The target is the T9SS type A sorting domain-containing protein from a Bacteroidota bacterium.

Target sequence: MYSIIDPEKTYDNANICLSQGILYRTQNNQISNSGFLIFPNPAYDNLHINFEIEDDQRATLLIQNGIGQVVQEEILMGSVKERIFNIQNLSNGVYTVKMRLNNEIIHQEKLVILR

Starting antibody, heavy chain (H:) then light chain (L:), each numbered sequentially: VH: DVQLQESGPSLVKPSQTLSLTCSVTGDSITSDYWSWIRKFPGNRLEYMGYVSYSGITKYNPSLKSRISITRDTSKNQYYLDLNSVTTEDTATYYCANYSGDYWGQGTLVTVSA VL: DIVLTQSPATLSVTPGNSVSLSCRASQSIKKNLHWYQQKSHESPRLLIKFATKLHSGIPSRFSGSGSGTDFTLSINSVETEDFGMYFCQQIYEYPLTFGGGTKLEIK

Folding the sequences together gives this model.
Amino acid sequence: MYSIIDPEKTYDNANICLSQGILYRTQNNQISNSGFLIFPNPAYDNLHINFEIEDDQRATLLIQNGIGQVVQEEILMGSVKERIFNIQNLSNGVYTVKMRLNNEIIHQEKLVILR
Amino acid sequence: DVQLQESGPSLVKPSQTLSLTCSVTGDSITSDYWSWIRKFPGNRLEYMGYVSYSGITKYNPSLKSRISITRDTSKNQYYLDLNSVTTEDTATYYCANYSGDYWGQGTLVTVSA
Amino acid sequence: DIVLTQSPATLSVTPGNSVSLSCRASQSIKKNLHWYQQKSHESPRLLIKFATKLHSGIPSRFSGSGSGTDFTLSINSVETEDFGMYFCQQIYEYPLTFGGGTKLEIK
Repeated sequence: MYSIIDPEKTYDNANICLSQGILYRTQNNQISNSGFLIFPNPAYDNLHINFEIEDDQRATLLIQNGIGQVVQEEILMGSVKERIFNIQNLSNGVYTVKMRLNNEIIHQEKLVILR
Repeated sequence: DVQLQESGPSLVKPSQTLSLTCSVTGDSITSDYWSWIRKFPGNRLEYMGYVSYSGITKYNPSLKSRISITRDTSKNQYYLDLNSVTTEDTATYYCANYSGDYWGQGTLVTVSA
Repeated sequence: DIVLTQSPATLSVTPGNSVSLSCRASQSIKKNLHWYQQKSHESPRLLIKFATKLHSGIPSRFSGSGSGTDFTLSINSVETEDFGMYFCQQIYEYPLTFGGGTKLEIK
């Protein structure tokens, strides 16, 4: 019962970090001054994204493979503070996750998919 | 200024594939998301799907595997293919950018024997 | 799918008077709603983005309000060029959906 995170529920960042522990908090505190977090990393079949943009903004999440090809692209609406994306169709490997807002990349993170 | 223009047949027989082209001028199709939307008789609008900056597509589940949206960046065009049409696919078809700032004039496609 | 219900289906108005058009969502979409106008034989024209933001080039007599499930498009002092169909669209979740429309016609 403890530390179970329901992917269908919306949590604030503190609640989401309960089962991910200190590693996620330390890593993301240095990177997520602007409120961008991806987890788990390494990932398996779903990728959780926490983000913060204005409620009336729209951003794009891009997942690029090792040669820079965009292999997955998702729309992020500012009124939603977290999303869960299925990544089962992506092969094992190292990816770059980027968040694009107003034609600028405002966040970038390394993603490892390992099954 | 961005302009969109639909082209293709106005009459398609049942069970055939409806194929339309959207020609975009004034912007590169790699700079936006590009949509197909249709308006049925009786003024009902249906969002059909889009192709993204990088060529990733997303389709309305109601169209299932019947729909395909593709593009040709060298021609600055994107395309709609709708397979296995019936008379219920009779509609005015529009191309538009995702945000809805720019729309084509629309093209009426009638599906009839 | 998120259902958008527009009311009334038809609204008759004398030019110069003000009107309000309703769009109701089957679940909260926060402010993720756009408004379009479509006149006969024309393509849709974007009026309002994100429930309240007037699109560039749209006259200030148009305004939008609402959040959650209930949204309103208001037209102050209707002009003869304003007659036609009005559609709301939700952009909250896929598939994107439109309302059934309100016809604004001369009284």

Every structure and every effect on binding described here is computed by a prediction model, not measured, and real binding may differ.

I'm worried H:I56->L might wreck binding. Should I be? I56 sits in CDR-H2 of the starting design, the first incumbent, with its side chain against the target's E73.

Prediction: no, it seems to leave binding alone, and the incumbent stays. L56 still lies against E73 and now meets Q72 too. The likely reason is that one greasy side chain replaces another of the same size.

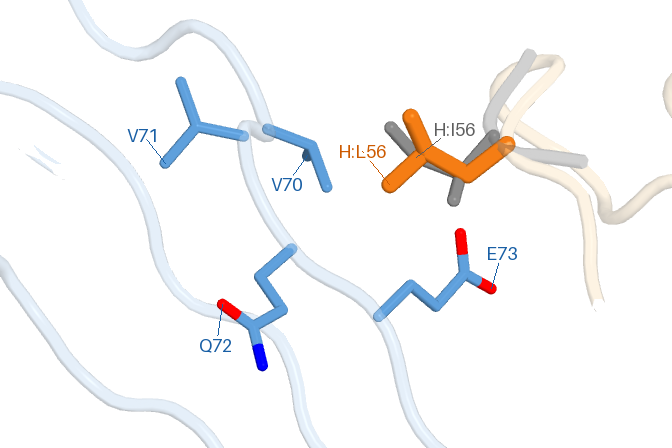
Close-up of H:I56->L, with the old side chain gray, the new one orange and the target's V70, V71, Q72 and E73 blue. In every panel, a dashed line is a polar contact in that particular model; the discussion ignores those that don't recur across predictions.

Assess whether L:Y92->L damages binding to the target. Y92 is in CDR-L3, where its ring rests on the target's V80.

Prediction: it doesn't; binding improves, and this candidate becomes the incumbent. L92 makes only slight contact with M77, S79 and V80. Those contacts don't explain the gain, though a smaller nonpolar residue at least suits nonpolar neighbors such as M77 and V80.

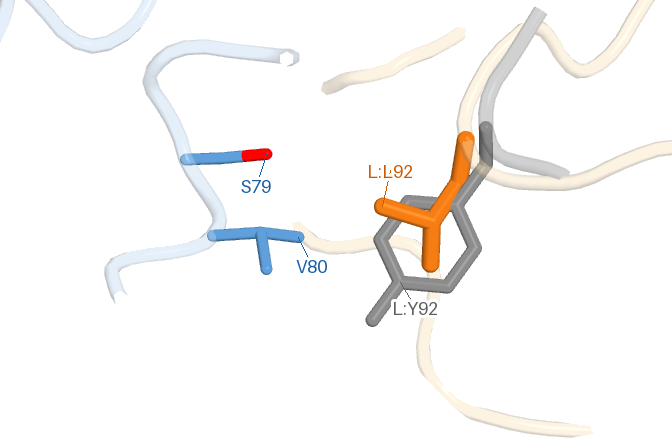
Close-up of L:Y92->L beside the target's S79 and V80.

What's the binding outcome of H:S52->N? S52, in CDR-H2, hydrogen-bonds to the target's E73.

Prediction: a large reduction, so the swap is dropped. The model gives no pose it trusts for this candidate, so there are no new contacts to read. Asparagine is also polar, which hints that its extra bulk is the problem.

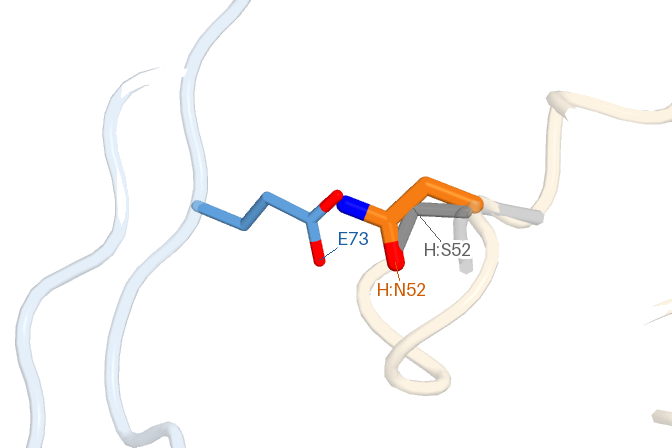
Close-up of H:S52->N near the target's E73, with the variant laid onto the earlier design's pose.

How is the thermodynamic favourability of binding affected by H:Y53->F + H:S54->K + L:F50->R? In CDR-H2, Y53 lies against the target's T60 and R100, while S54 touches V70 and hydrogen-bonds to E73. In CDR-L2, F50 covers D56 and M77.

Prediction: it goes down, by a lot, and the incumbent stands. Again no reliable pose comes out. The three swaps can't be separated here, but trading F50's nonpolar ring for a charge beside M77 is one plausible cost.

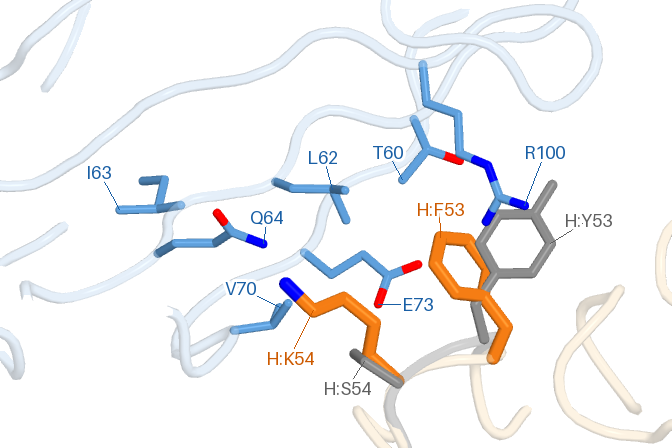
Close-up of H:Y53->F and H:S54->K with the target's T60, L62, I63, Q64, V70, E73 and R100, the variant laid onto the earlier design's pose.

I'm worried L:K31->N might wreck binding. Should I be? K31 is in CDR-L1 and has no steady contact with the target.

Prediction: no, it should enhance it, and N31 is carried forward in the new incumbent. The asparagine hydrogen-bonds to the target's S79 and to the backbone of D55. An idle position now does some work, which probably accounts for the gain.

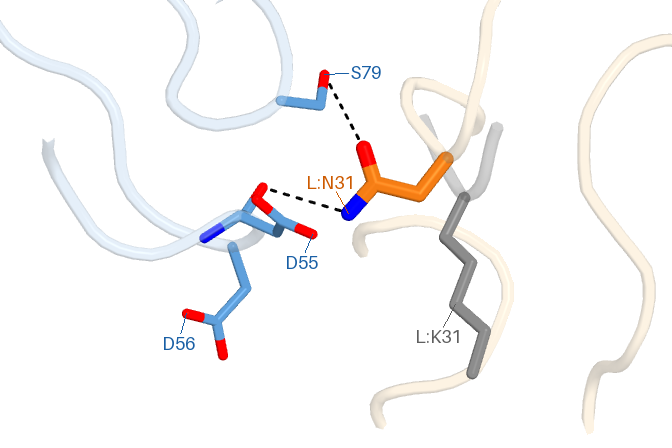
Close-up of L:K31->N with the target's D55, D56 and S79.

Assess whether H:S52->Y damages binding to the target. In the incumbent, S52 still holds its hydrogen bond to the target's E73.

Prediction: it does; binding suffers badly, and the swap is rejected. The antibody settles into a different pose, where Y52 hydrogen-bonds to E74 and to the backbone of I75 and leans on I75 and F85. The new contacts look respectable on their own, so the likely trouble is that a large ring can't take serine's place without disturbing the original fit.

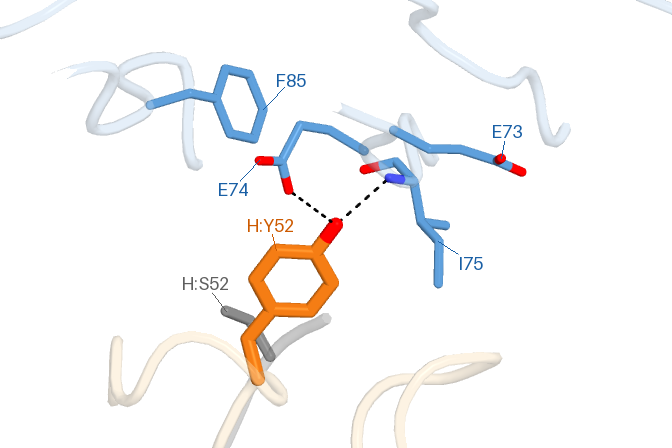
Close-up of H:S52->Y with the target's E73, E74, I75 and F85, the old binder laid onto the new pose.

What's the binding outcome of L:N32->I? N32, in CDR-L1, hydrogen-bonds to the target's S79.

Prediction: no meaningful shift, and the incumbent keeps its place. I32 gives up that hydrogen bond and rests on M77 instead. Nearby, L:K30 loses its hydrogen bond to the backbone of S79 and moves against V80. Nonpolar contact seems to make up for the lost polar contact.

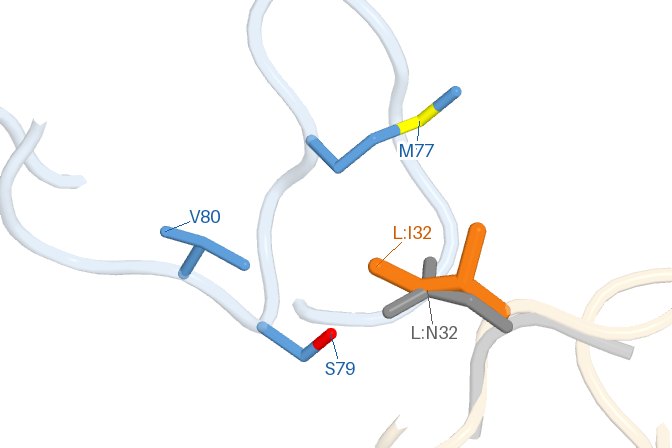
Close-up of L:N32->I with the target's M77, S79 and V80.

How is the thermodynamic favourability of binding affected by H:Y53->R? Y53 lies against the target's T60 and R100.

Prediction: it is essentially unaffected, so the incumbent remains. R53 still touches R100, although the two carry the same charge, and it hydrogen-bonds to N103. H:I56 loses its contact with E73. The new hydrogen bond may offset the repulsion.

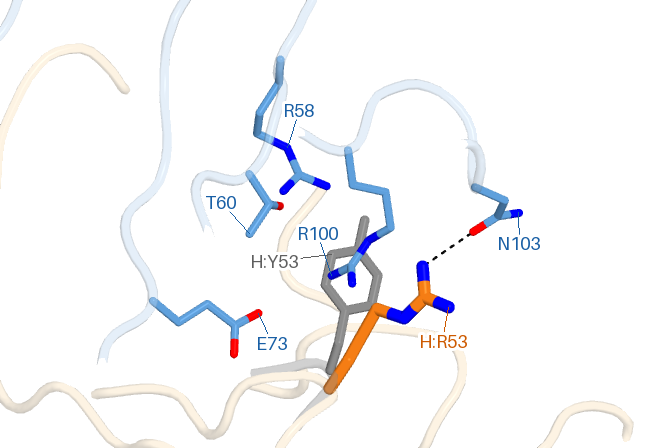
Close-up of H:Y53->R with the target's R58, T60, E73, R100 and N103.

I'm worried H:Y33->N might wreck binding. Should I be? Y33, in CDR-H1, hydrogen-bonds to the target's T60 and E73 and covers E73 and I75.

Prediction: yes, binding is expected to worsen greatly, and the incumbent holds. N33 only grazes E73 and I75, and H:S99 loses a hydrogen bond to R58. H:K58 gains a salt bridge with E74 and H:Y53 reaches L62, but neither rescues the candidate. The loss of a large aromatic surface is the likely cause.

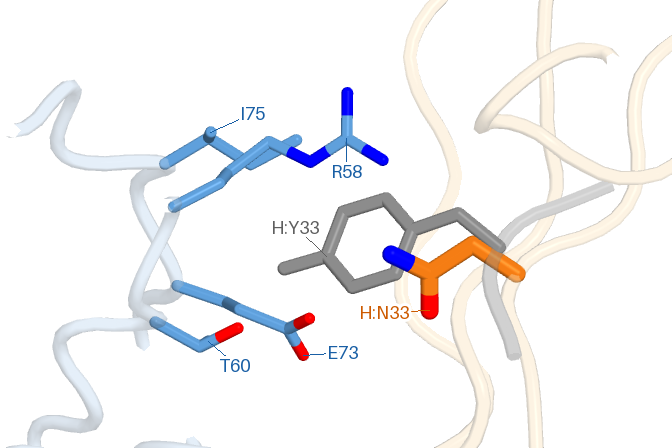
Close-up of H:Y33->N with the target's R58, T60, E73 and I75.

Assess whether H:Y98->E damages binding to the target. Y98 is in CDR-H3, its ring against the target's R58 and I75.

Prediction: it does; binding suffers, and the swap is not kept. E98 forms a salt bridge with R58, L:Y94 moves onto I75, and H:S99 drops its hydrogen bond to R58. The well-matched charge apparently doesn't repay the loss of the ring's broad contact.

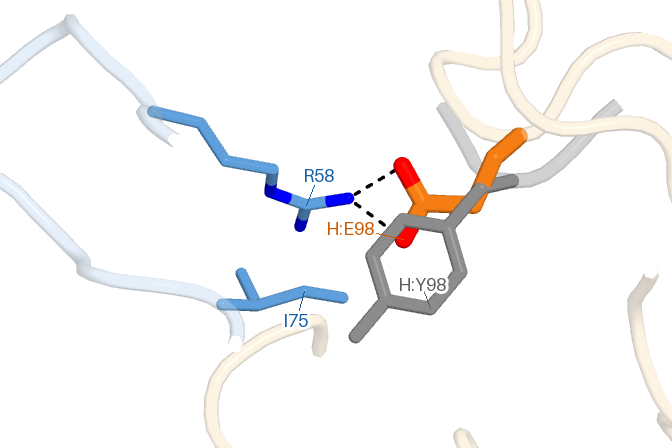
Close-up of H:Y98->E with the target's R58 and I75.

What's the binding outcome of H:Y53->M? In the incumbent, Y53 touches the target's T60 and R100.

Prediction: no meaningful shift, and the incumbent stays. M53 keeps the contact with R100 but not the one with T60. Like the arginine tried here earlier, it suggests that this position doesn't depend on an aromatic ring.

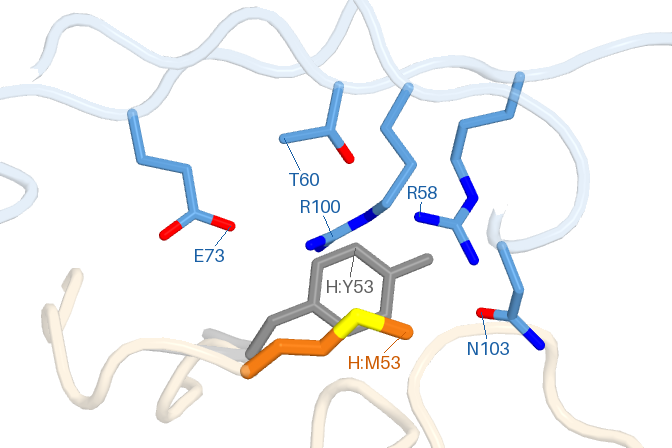
Close-up of H:Y53->M with the target's R58, T60, E73, R100 and N103.

How is the thermodynamic favourability of binding affected by H:Y50->W + L:N32->S? Y50, in CDR-H2, lies against the target's I75, and N32 hydrogen-bonds to S79.

Prediction: it goes down, and neither swap is carried forward. W50 still covers I75, while S32 only brushes M77 and S79. L:K30 trades its hydrogen bond to the backbone of S79 for contact with V80, and H:K58 gains a salt bridge with E74. The weaker contact at position 32 may contribute, but the pair can't be untangled.

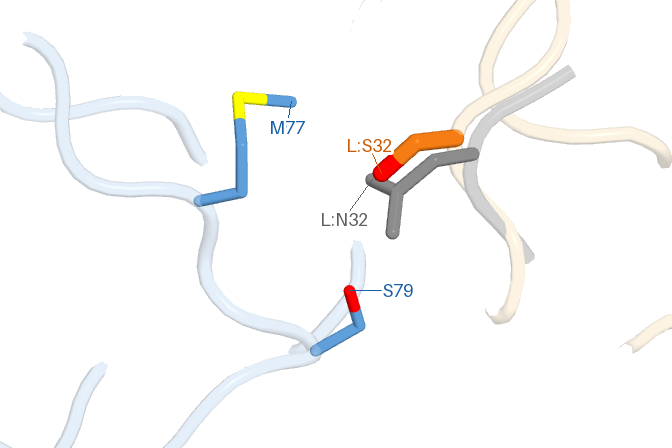
Close-up of L:N32->S with the target's M77 and S79.

I'm worried H:S31->E + H:Y33->T + H:Y98->S might wreck binding. Should I be? S31, in CDR-H1, makes only slight contact with the target's N103. Y33 hydrogen-bonds to T60 and E73 and covers E73 and I75, while Y98 rests on R58 and I75.

Prediction: yes, binding is expected to fall sharply, and the incumbent is unchanged. E31 gains a salt bridge with R100, but T33 has no steady contact and S98 hardly meets R58. H:S99 also loses its hydrogen bond to R58, while L:F50 picks up contact with that residue. Removing two aromatic rings at once is the probable cause, though the swaps aren't tested separately here.

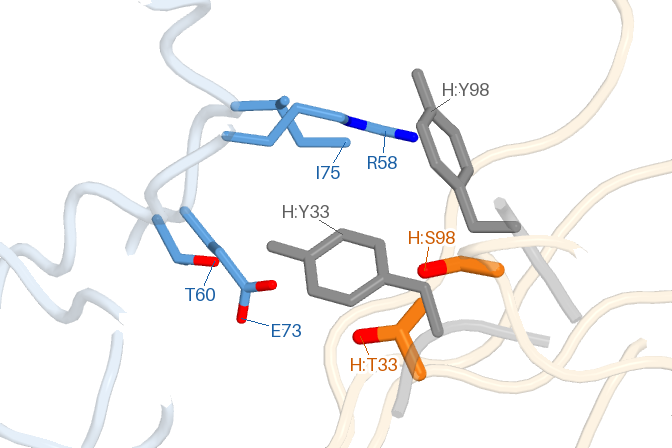
Close-up of H:Y33->T and H:Y98->S with the target's R58, T60, E73 and I75.

Assess whether H:I56->N damages binding to the target. I56 has its nonpolar side chain against the target's E73.

Prediction: it does; binding suffers severely, and I56 stays. The model offers no dependable pose, so the contacts can't say why. Since leucine is tolerated here, the likely objection is to asparagine's polarity.

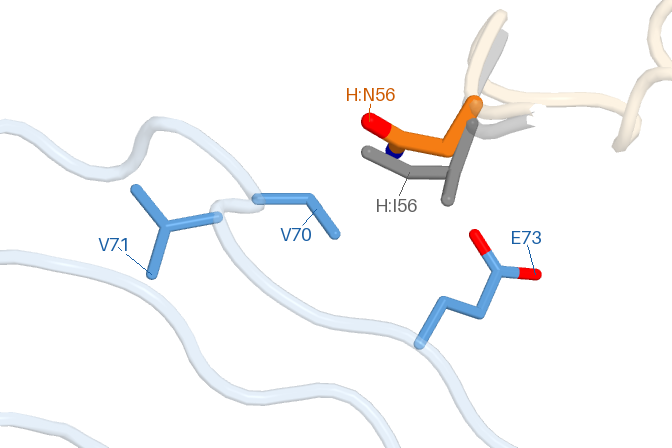
Close-up of H:I56->N with the target's V70, V71 and E73, the variant laid onto the earlier design's pose.

What's the binding outcome of H:Y33->F + H:Y53->R? Y33 hydrogen-bonds to the target's T60 and E73 and covers E73 and I75. Y53 lies against T60 and R100.

Prediction: an improvement, and both swaps enter the new incumbent. F33 rests on T60, E73 and I75, while R53 touches R100 and hydrogen-bonds to N103, and H:S52 gains contact with E73. Y53->R alone made no real difference, so the gain points to F33 or to the pairing. Phenylalanine keeps the ring, which seems to matter more than the hydroxyl.

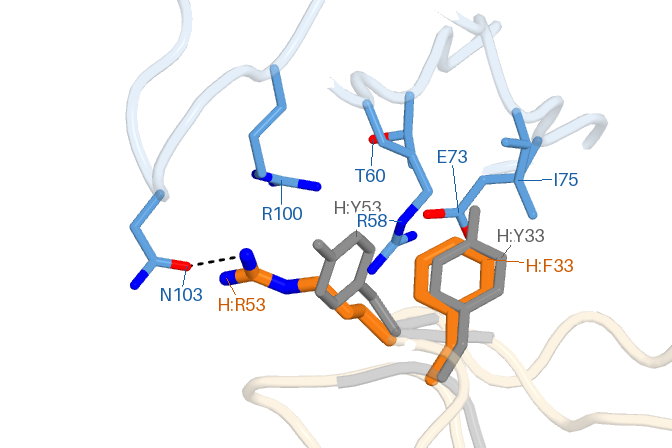
Close-up of H:Y33->F and H:Y53->R with the target's R58, T60, E73, I75, R100 and N103.

How is the thermodynamic favourability of binding affected by H:I56->L, now in the updated incumbent? I56 still rests on the target's E73.

Prediction: it is unaffected, and the incumbent stays as it is. As before, L56 touches both Q72 and E73. The two nonpolar side chains again look interchangeable.

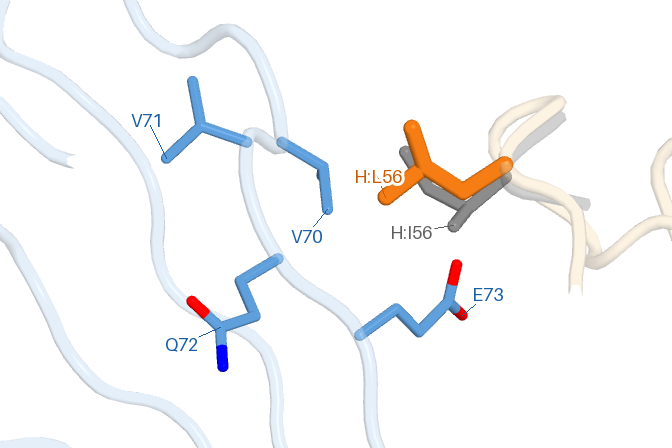
Close-up of H:I56->L in the updated incumbent, with the target's V70, V71, Q72 and E73.

I'm worried H:I56->L + H:S99->D + L:L96->P might wreck binding. Should I be? I56 rests on the target's E73, S99 in CDR-H3 hardly touches R58, and L96 in CDR-L3 has no steady contact with the target.

Prediction: no, it should enhance it, and all three swaps are carried forward. L56 now lies against Q72, D99 forms a salt bridge with R58, and P96 still has no steady contact. L:F50 also reaches Q57. I56->L alone changes little, so the gain points to D99, P96 or the combination; the new charge pairing is the most visible candidate.

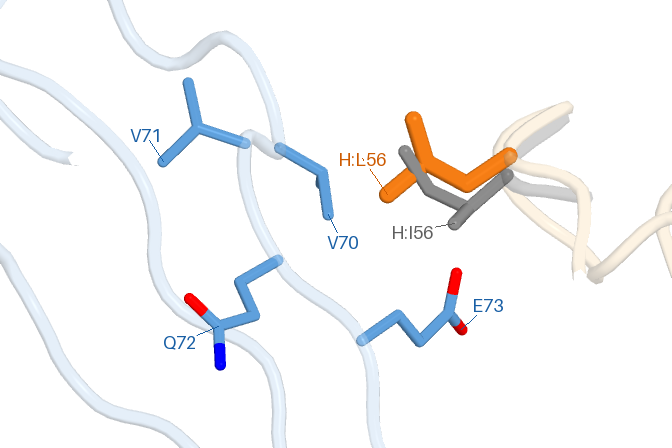
Close-up of H:I56->L from the three-swap candidate, with the target's V70, V71, Q72 and E73.

Assess whether H:S54->A damages binding to the target. S54 touches the target's V70 and hydrogen-bonds to E73.

Prediction: it doesn't; binding is stable, and the incumbent keeps its serine. A54 still touches V70, and its backbone hydrogen-bonds to E73. That surviving link probably explains why the serine hydroxyl isn't missed.

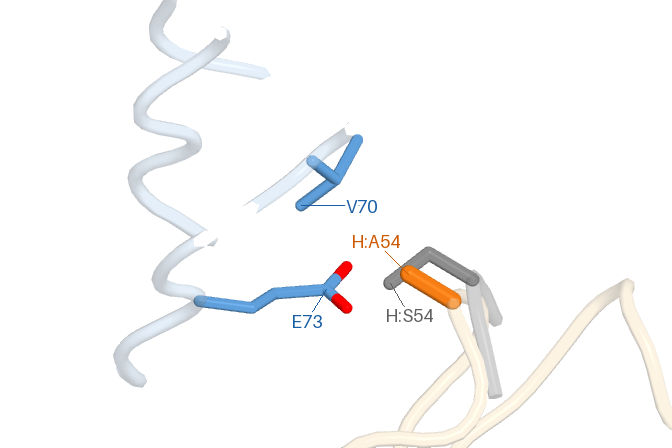
Close-up of H:S54->A with the target's V70 and E73.

The best design overall is therefore the incumbent with H:Y33->F, H:Y53->R, H:I56->L, H:S99->D, L:K31->N, L:Y92->L and L:L96->P, predicted to bind far better than the start: VH: DVQLQESGPSLVKPSQTLSLTCSVTGDSITSDFWSWIRKFPGNRLEYMGYVSRSGLTKYNPSLKSRISITRDTSKNQYYLDLNSVTTEDTATYYCANYDGDYWGQGTLVTVSA VL: DIVLTQSPATLSVTPGNSVSLSCRASQSIKNNLHWYQQKSHESPRLLIKFATKLHSGIPSRFSGSGSGTDFTLSINSVETEDFGMYFCQQILEYPPTFGGGTKLEIK

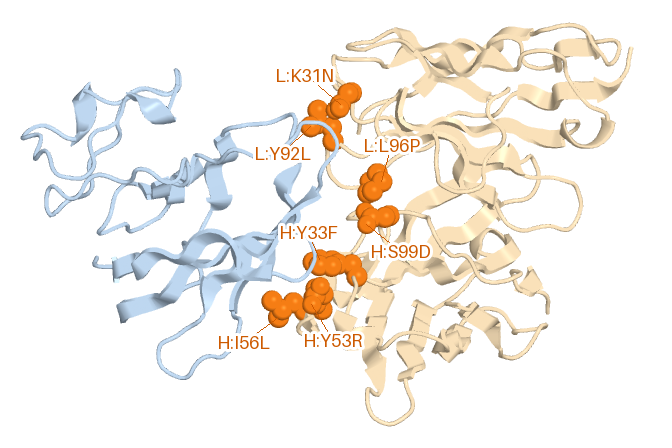
The whole final complex, with the target pale blue, the binder pale orange and the side chains that differ from the start shown as orange spheres.

So what does this target want from a binder? The predictions favor a heavy chain that keeps aromatic rings at H:33 and H:98, over the target's I75 and its neighbors. Asparagine at 33 and glutamate at 98 both cost binding, even though the glutamate pairs with R58. Phenylalanine at 33 appears welcome, though it was only tried alongside Y53->R.

H:52 favors a small serine beside E73; both larger replacements fare far worse. H:56 favors a nonpolar side chain, with isoleucine and leucine about equal and asparagine strongly disfavored. H:53 is forgiving, accepting tyrosine, arginine or methionine. H:54 tolerates alanine, while lysine appears only in a failed triple, so its own effect is unknown. An acidic residue at H:99 looks promising opposite R58, but its gain isn't isolated.

On the light chain, asparagine at L:31 is favored for its hydrogen bonds to S79 and the backbone of D55, and leucine beats tyrosine at L:92 for reasons the contacts leave open. L:32 accepts asparagine or isoleucine; serine there is tested only together with a swap at H:50. L:50 keeps its phenylalanine against D56, Q57 and M77, and arginine there remains a doubtful choice, seen only in that same failed triple.

Above all, the predictions advise against giving up broad aromatic contact for a single new charge, putting bulk at H:52, or putting a polar side chain at H:56.